Replacements in a nanobody against a Sulfolobales nucleotidyl transferase domain protein

A tryptophan set in a loop is the most distinctive residue of this binding site. The target is a polymerase nucleotidyl transferase domain-containing protein from Sulfolobales, and the binder is a nanobody (VHH). All structures and outcomes here are computational predictions, untested by experiment.

Target sequence: MEDVISKRERERRKVIEIVRSYANSLKGKYTVFLIGSYARGDFNVWSDIDVLLIGDFQGNLLERLLRLDFPPGFEVIPLTENEFDKAIKKNKPIIWDVKNKGIVLRDDLNICKKYANTIQCVNPS

Starting nanobody sequence: QLQLVESGGGLVQAGGSMRLSCAASRNIEFYRVGWHRQAPGKQRELVAKIFIVVTDYADSVKGRFTISRDNTKNTVYLQMNSLKVEDTAVYYCAARRGRNSPFYWGQGTQVTVSS

Co-folded model of the target and the binder:
């Protein structure tokens, strides 16, 4: 019988690759972080996939989410680069999530270089 | 509107195997899909659940049952091995979009395990 810890890590790796593939299929320029329980490894079958998406968004949260049309089971946080910069400066909770084992899946906006003093980007393959 | 249709149930001897299918009327790749069962006089219980590739099982079936999916056929399966008389129940497929969404239920399929 397969070890539960080993099963969860195989599942985690597969989910990361599915999410990475989806993130790279998005049209436009984005930086994408996987955060939350899938990034940390403490997920279960009930856990949503938490994604921070940084891009050139217009409008409010609802308008942004409607244009993105993410599938069910995702929790998407769509920020502009300016909003991300403000979140860094104010040390908002979303930044804590990025620092707590967040995984960069795509970095078109060069966020990892621009904010190297604040966040360390991890991209396990 | 999502419709779920279970199939594959029937009569099987203890120690045997059976595979249940849950065919969905549309793509359910990112839905949480589960198999539940209800034995006579008992409450319906969750047996197995899948989200993308992540699976969890009731303790009573771990190592014997496997949930899987074929997204090209919009179908979720329950492979049941080493069947016991205690596994006799009506098995239901259930799916939901998100954590707070209502369940969609199939009609159920009877599984009877004889000694």
């Amino acid at each position: 019988m397969e070890d539960v810890i080993s099963k969860r890590e195989r599942e985690r790796r597969k989910v990361i690759e599915i999410v990475r593939s989806y993130a790279n299929s998005l049209k436009g320029k984005y930086t994408v972080f996987l955060i939350g329980s899938y990034a940390r490894g403490d997920f279960n079958v009930w856990s949503d996939i938490d994604v921070l998406l940084i891009g050139d968004f217009q409008g409010n949260l609802l308008e942004r989410l409607l244009r993105l049309d993410f599938p069910p089971g995702f929790e998407v946080i769509p920020l502009t680069e300016n909003e991300f910069d403000k979140a860094i400066k104010k040390n908002k909770p979303i930044i804590w999530d990025v620092k707590n084992k967040g995984i960069v899946l795509r970095d078109d906006l060069n966020i990892c270089k621009k904010y190297a003093n604040t966040i360390q980007c991890v991209n396990p393959s | 509107q999502l419709q779920l249709v279970e199939s594959g149930g029937g009569l099987v001897q203890a120690g045997g195997s059976m595979r249940l299918s849950c065919a969905a009327s549309r793509n359910i790749e990112f839905y949480r899909v589960g198999w539940h069962r209800q034995a006579p006089g008992k409450q319906r219980e969750l047996v197995a659940k899948i989200f993308i590739v992540v699976t969890d099982y009731a303790d009573s079936v771990k190592g014997r049952f496997t949930i899987s999916r074929d997204n090209t056929k919009n179908t979720v399966y329950l492979q049941m091995n080493s069947l016991k008389v205690e596994d006799t129940a009506v098995y239901y497929c259930a799916a939901r979009r998100g954590r707070n969404s209502p369940f969609y239920w199939g009609q159920g399929t009877q599984v009877t395990v004889s000694s």

Numbering runs sequentially along each chain, without an antibody scheme. The target's Trp46 lies between Val45 and Ser47, with the acidic Asp48 next along the loop. The site also includes a helical stretch carrying Lys7, Arg8, Glu11, Lys14 and Val15, and a loop of Pro71, Pro72 and Gly73 that leads into a strand at Phe74 and Glu75. All three of the nanobody's binding loops, CDR1, CDR2 and CDR3, reach this surface. Each variant is built on and compared with the running best, which at first is the starting design.

1. Ile50→Phe, in CDR2, is predicted to destabilize the complex severely. The isoleucine only grazes the target's Val45, and with phenylalanine the nanobody has no reliable modelled position. So slight a contact does not explain the loss, though the larger ring may disturb the shape of CDR2.

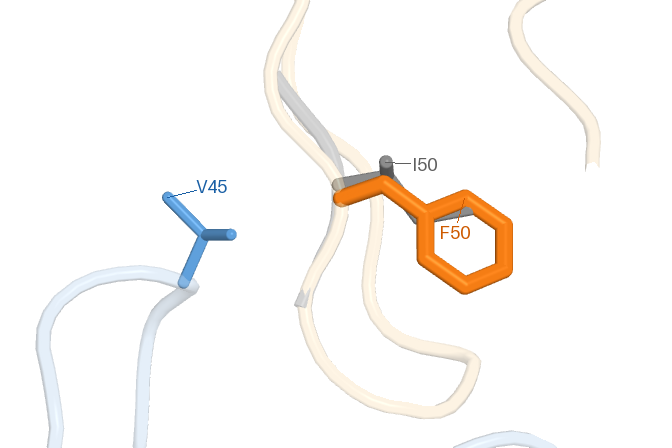
Ile50→Phe beside target Val45, with the old side chain in gray, the new one in orange and the target in blue. These views use one predicted model apiece and draw its polar contacts as dashes; a bond that most other predictions lack is treated as absent in the text.

2. With Phe30→Trp in CDR1 and Phe51→Lys, Val53→Trp and Val54→Leu in CDR2, computed binding goes down sharply. In the running best, Phe30 rests on the target's Pro71, Pro72 and Phe74, Phe51 lies against its Ile49 and Gly73, and both valines touch its Glu11. The variant cannot be placed with confidence. Crowding or a buried charge could be responsible, but no single replacement can be blamed.

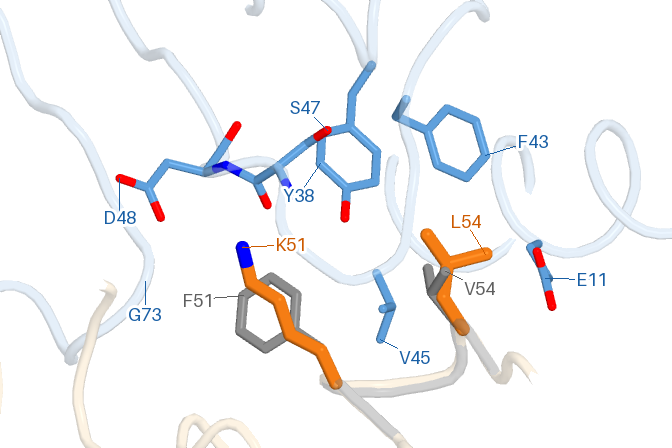
Val54→Leu and Phe51→Lys, laid onto the earlier design's pose, with target Glu11, Tyr38, Val45 and Gly73.

3. Val54→Lys sends computed binding far down. This CDR2 valine nestles among the target's Glu11, Tyr38, Phe43 and Val45, and no dependable arrangement emerges with lysine. A long, charged chain probably suits this largely nonpolar niche poorly, even with a glutamate nearby.

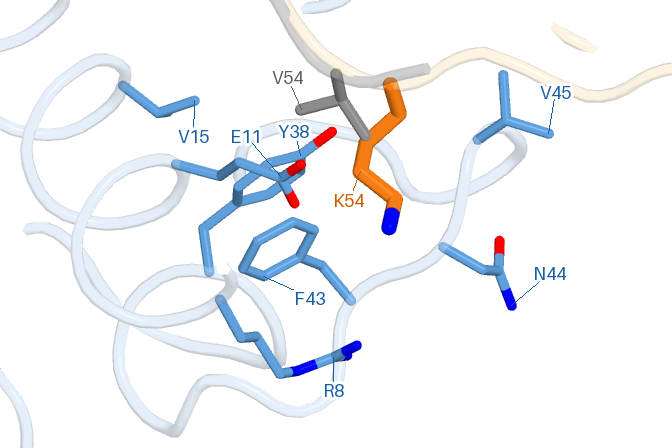
Val54→Lys among target Glu11, Tyr38, Phe43 and Val45.

4. Val54→Ile is predicted to destabilize the complex greatly. Isoleucine keeps valine's branching and hydrophobic character and adds just one methylene group, yet the binding mode becomes uncertain. Together with the lysine result, this suggests that the niche beside the target's Phe43 and Val45 has a tight size limit.

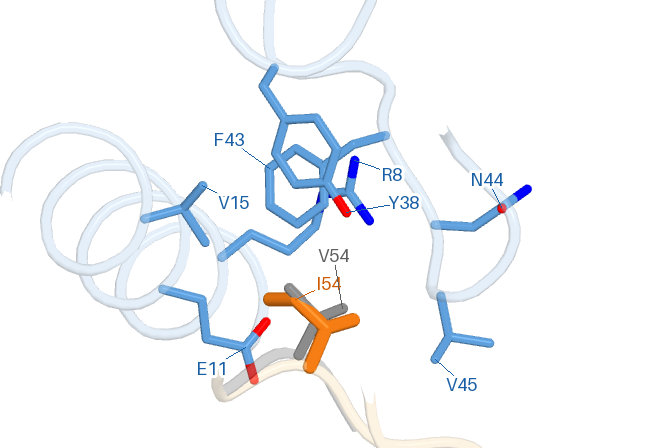
Val54→Ile with target Glu11, Val15, Tyr38, Phe43 and Val45.

5. After Asp56→Gly in CDR2, computed binding falls steeply. The aspartate forms a salt bridge with the target's Arg8, and it both touches target Val45 and hydrogen-bonds to that residue's backbone. Glycine has no side chain for these jobs, and the variant finds no convincing position. Added loop flexibility may compound the loss.

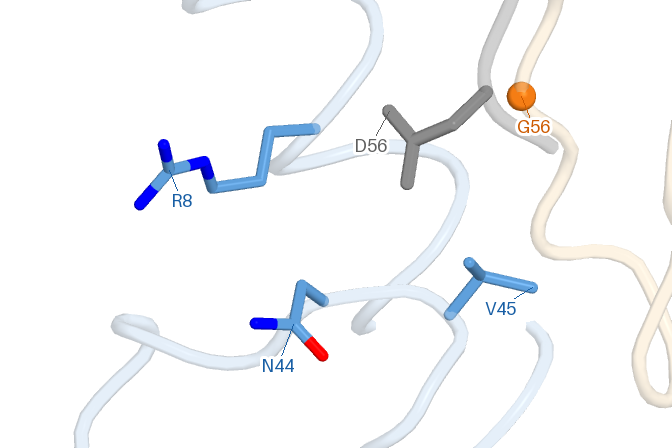
Asp56→Gly near target Arg8, Asn44 and Val45.

6. Arg32→Gly, in CDR1, is predicted to destabilize the complex. The arginine lies against the target's Trp46, pairs with its Asp48 and hydrogen-bonds to the backbone of its Val45, Trp46 and Ser47. Glycine scarcely reaches Trp46. Elsewhere, the binder's Tyr31 and Phe51 gain packing, while its Val54 loses target Tyr38 and its Asp56 loses the hydrogen bond to Val45. The rearrangement apparently cannot make up for the arginine.

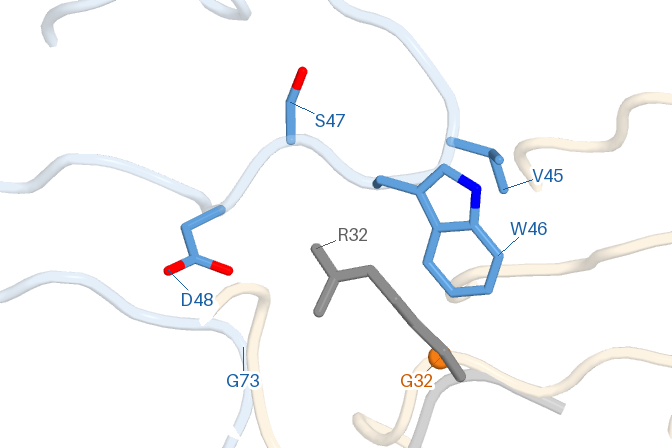
Arg32→Gly facing target Val45, Trp46, Ser47 and Asp48.

7. Arg32→Lys, Phe51→Met, Asp56→Tyr and Arg99→Leu, spread over all three loops, bring computed binding down sharply. No trustworthy complex is modelled. The set removes the charges that link Asp56 to the target's Arg8 and Arg99 to its Asp48, along with the ring of Phe51, and it shortens residue 32. Their separate effects cannot be untangled here.

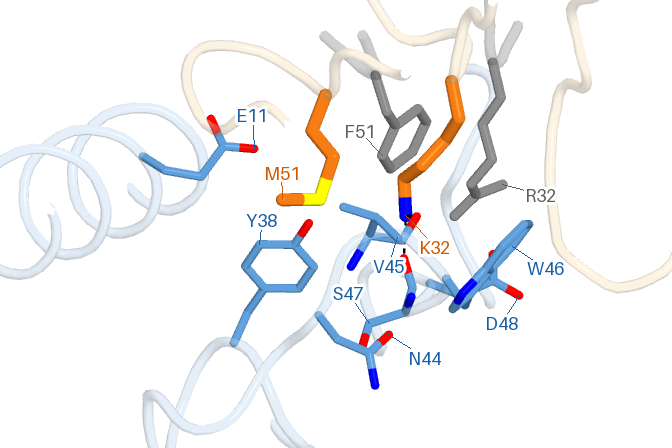
Arg32→Lys and Phe51→Met with target Tyr38, Val45, Trp46 and Asp48.

8. Together, Phe30→Tyr, Phe51→Ile, Val54→Leu and Asn100→Tyr are predicted to destabilize the complex severely. Asn100, in CDR3, has no lasting target contact, whereas the other three positions supply nonpolar packing. The variant's placement is uncertain. Reshaping several fitted side chains at once is a plausible cause, although their chemistry changes little.

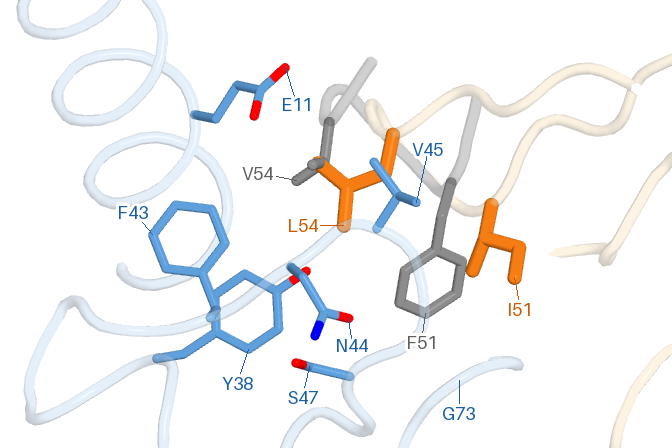
Val54→Leu and Phe51→Ile with target Glu11, Tyr38, Phe43, Val45 and Gly73.

9. When Arg32→Leu joins the CDR3 replacements Asn100→Tyr, Pro102→Gly and Phe103→Leu, computed binding goes down. Leucine still leans on the target's Trp46 but cannot form the salt bridge to Asp48 or the hydrogen bonds to the loop backbone. The three CDR3 positions make no persistent contact before or after. The polar losses at position 32 are the visible explanation, but indirect effects from CDR3 remain possible.

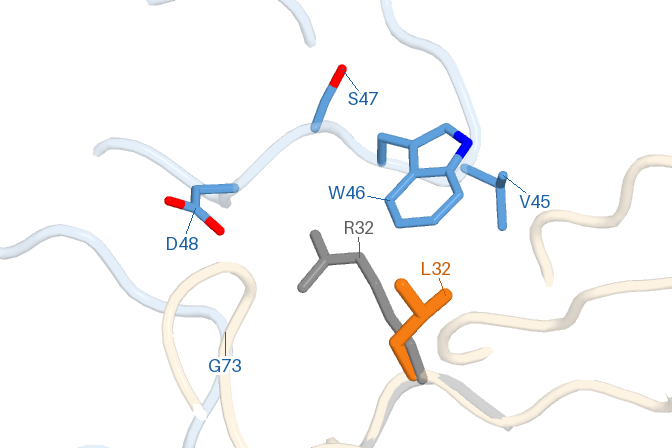
Arg32→Leu beside target Val45, Trp46, Ser47 and Asp48.

10. Arg99→Tyr, in CDR3, is predicted to destabilize the complex. The arginine's salt bridge with the target's Asp48 disappears and the tyrosine finds no steady partner, although the binder's Tyr31 gains contact with target Pro72. A neutral ring seems a poor substitute for a flexible, positive side chain near this aspartate.

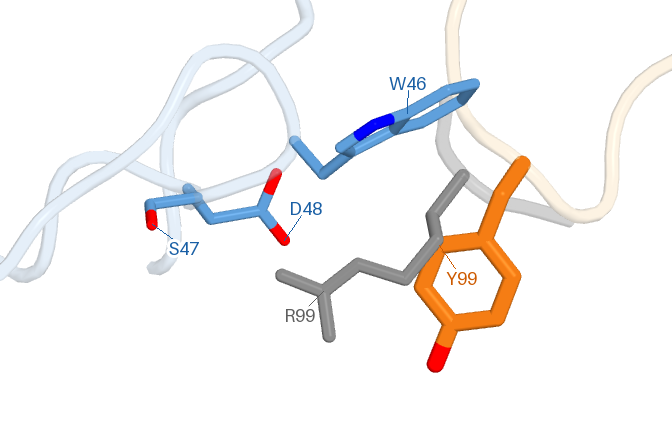
Arg99→Tyr near target Trp46, Ser47 and Asp48.

11. With Arg32→Ala, computed binding goes down. Alanine still touches the target's Trp46, and the binder's Arg96 and Phe103 now lie against that ring too, but residue 32 loses its salt bridge and hydrogen bonds. Read alongside glycine and leucine, this suggests that covering the tryptophan does not replace a positive charge facing Asp48.

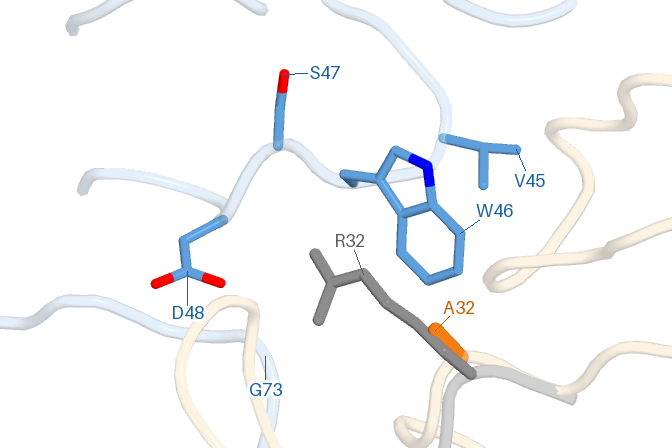
Arg32→Ala with target Val45, Trp46, Ser47 and Asp48.

12. Phe51→Ile is predicted to destabilize the complex greatly. The phenylalanine sits against the target's Ile49 and Gly73, and with isoleucine no reliable binding mode remains. A flat ring can lie close to a glycine's backbone in a way that a shorter, branched chain probably cannot. This replacement could by itself account for the loss in variant 8.

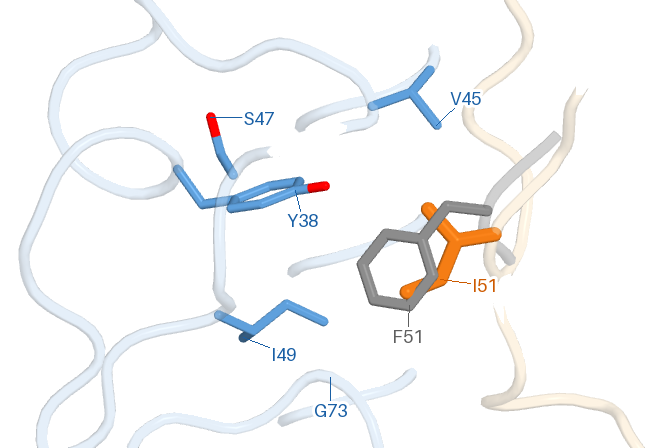
Phe51→Ile among target Tyr38, Val45, Ile49 and Gly73.

13. Arg32→Lys is predicted to stabilize the complex, and this variant becomes the running best. Lysine keeps the contact with the target's Trp46 and the salt bridge to Asp48, without the arginine's network of backbone hydrogen bonds. The binder's Tyr31 now meets target Pro72, and Phe51 extends to target Tyr38 and Val45. Meanwhile Val54 leaves Tyr38, Asp56 loses its hydrogen bond to Val45, and Arg99 loses its salt bridge. Most of these shifts also occur with glycine, so the retained charge is the likely difference. The contacts do not show clearly why lysine outdoes arginine.

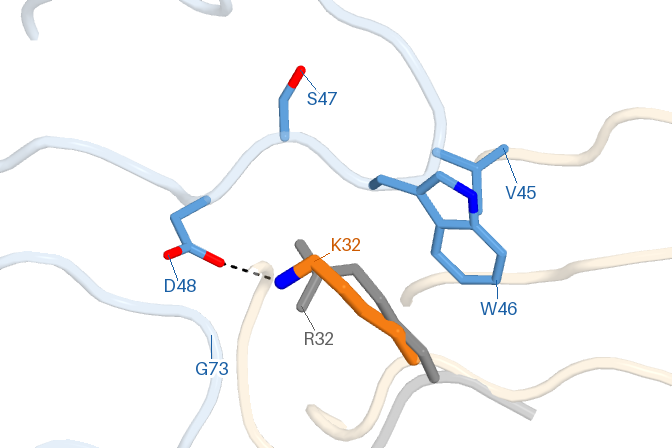
Arg32→Lys facing target Val45, Trp46, Ser47 and Asp48.

14. With Gly98→Arg in CDR3, computed binding goes up, and the replacement joins Lys32 in the running best. Glycine only brushes the target's Asp48, whereas arginine donates a hydrogen bond to the backbone of its Phe74. The binder's Lys32 also settles against Asp48, and framework Leu46 against Trp46. The long side chain probably helps by tying CDR3 to the target's strand.

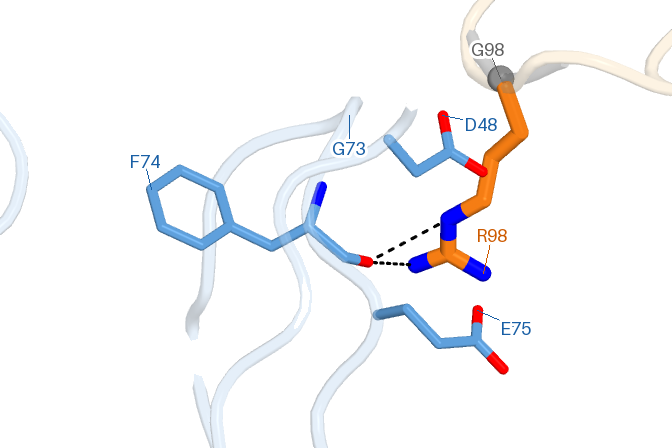
Gly98→Arg with target Asp48, Gly73, Phe74 and Glu75.

15. The combination of Lys32→His, Lys49→Leu, Phe51→Arg and Arg97→Asp drives computed binding far down. In the running best, Lys49 of CDR2 lies along the target's Val45 and Trp46, while Arg97 of CDR3 touches its Pro72 and shares a backbone hydrogen bond with its Gly73. The variant has no dependable placement. Losing the full charge at 32 and putting a charge into Phe51's nonpolar surroundings are plausible causes, but neither is isolated.

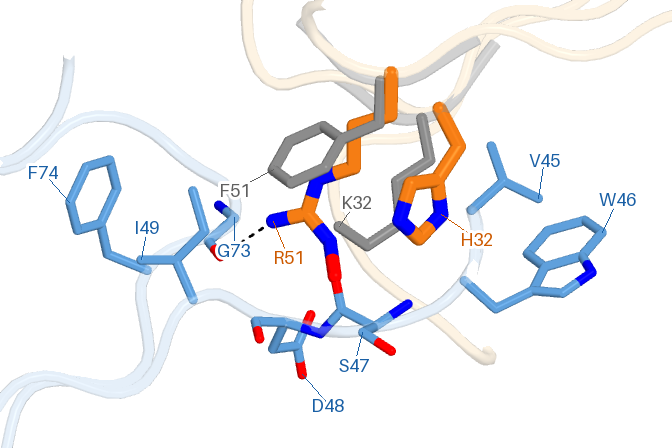
Phe51→Arg and Lys32→His with target Val45, Trp46, Asp48, Ile49 and Gly73.

16. Phe51→Ile, now made alongside Lys32 and Arg98, is again predicted to destabilize the complex severely. Here the ring contacts the target's Tyr38, Val45, Ile49 and Gly73, and without it the nanobody cannot be confidently positioned. The same result in two backgrounds suggests that hydrophobic character is not enough, and that the ring's size or shape matters.

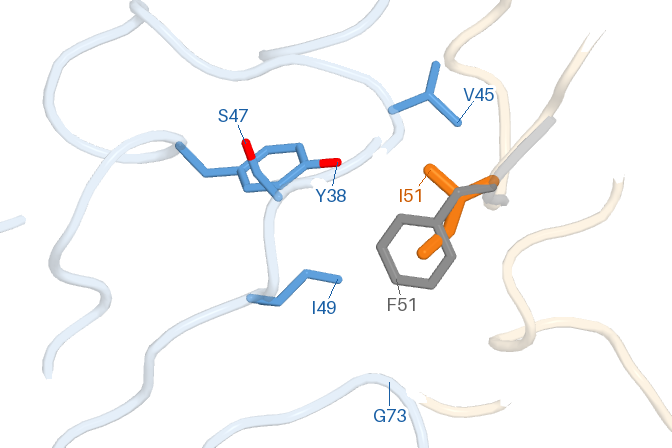
Phe51→Ile with target Tyr38, Val45, Ser47, Ile49 and Gly73.

17. Ile52→Leu in CDR2, with Arg97→Glu, Arg98→Lys and Asn100→Tyr in CDR3, is predicted to stabilize the complex, and all four enter the running best. Ile52 hardly reaches the target's Ile18 and Ile49, whereas leucine rests on its Val15. Lys98 keeps the hydrogen bond to the target's Phe74 backbone, lies against Asp48 and Glu75, and forms a salt bridge with Glu75. Position 97 keeps its contacts despite the charge reversal, Tyr100 has no steady partner, and Lys32 gives up a hydrogen bond it had formed to the target's Ser47 backbone. Leu52 and Lys98 show the clearest new contacts, but the gain belongs to the set.

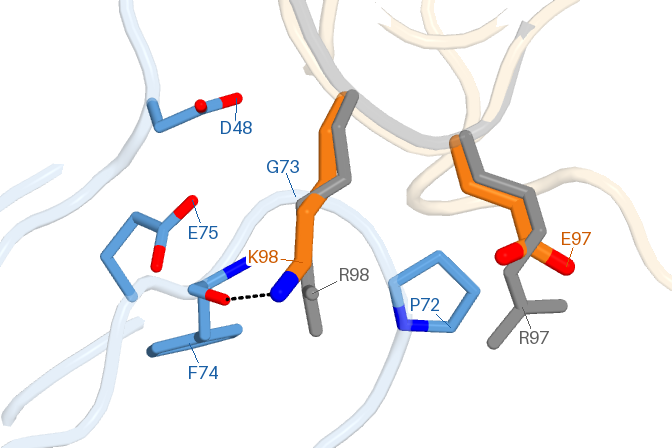
Arg98→Lys and Arg97→Glu with target Asp48, Pro72, Gly73, Phe74 and Glu75.

18. After Lys49→Tyr, Leu52→Met, Val54→Tyr and Glu97→Leu, computed binding goes down steeply. The replaced residues touch the target's tryptophan loop, its helix and its Pro72, and the variant yields no reliable complex. Tyrosine is probably too large at 54, where even isoleucine is poorly tolerated, though the other replacements may contribute.

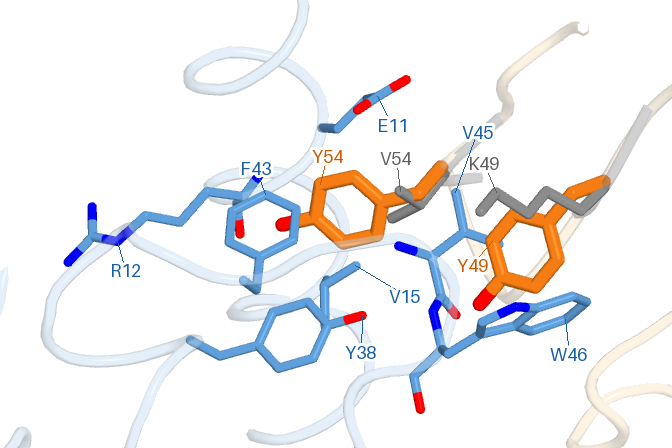
Val54→Tyr and Lys49→Tyr, laid onto the earlier design's pose, with target Glu11, Tyr38, Phe43, Val45 and Trp46.

The best design overall is variant 17, which differs from the start by Arg32→Lys, Ile52→Leu, Arg97→Glu, Gly98→Lys and Asn100→Tyr. Its interface is modelled with confidence, and its computed binding is far above that of the starting design.

Final nanobody sequence: QLQLVESGGGLVQAGGSMRLSCAASRNIEFYKVGWHRQAPGKQRELVAKIFLVVTDYADSVKGRFTISRDNTKNTVYLQMNSLKVEDTAVYYCAAREKRYSPFYWGQGTQVTVSS

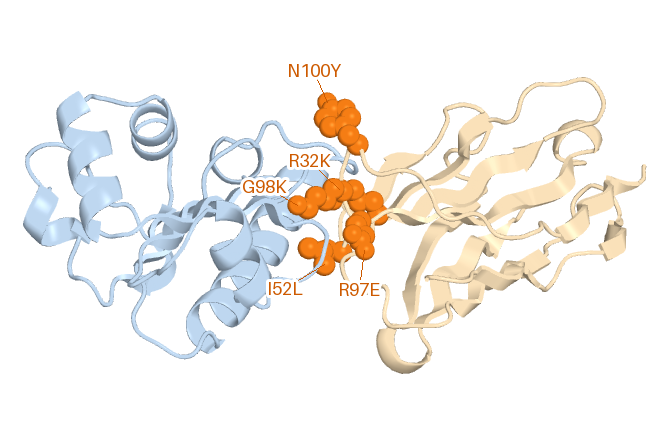
The whole final complex, with the target in pale blue, the binder in pale orange and the side chains that differ from the start as orange spheres.

Against this target, the predictions favor a closely fitted CDR2. That means phenylalanine at 51 against the target's Tyr38, Val45, Ile49 and Gly73, a small valine at 54 beside its Phe43, and aspartate at 56 opposite its Arg8. Leucine at 52 reaches target Val15, though it is supported only as part of a group. The binder's Phe30 on the prolines, Lys49 on the tryptophan loop, and Val53 and Thr55 on the helix also carry the interface, but none is varied alone.

Around this core, the predictions favor flexible, positive side chains near the target's acidic residues: lysine at 32 to pair with Asp48 while lying on Trp46, and lysine or arginine at 98 to reach the strand at Phe74 and Glu75. Arginine is preferred to tyrosine at 99, where it finally contacts target Asn44, Trp46 and Asp48. Position 97 hydrogen-bonds through its backbone and appears to accept either charge. The changes to avoid, by these predictions, are phenylalanine at 50, loss of the ring at 51, side chains larger than valine at 54, removal of the aspartate at 56, and neutral residues at 32 or 99.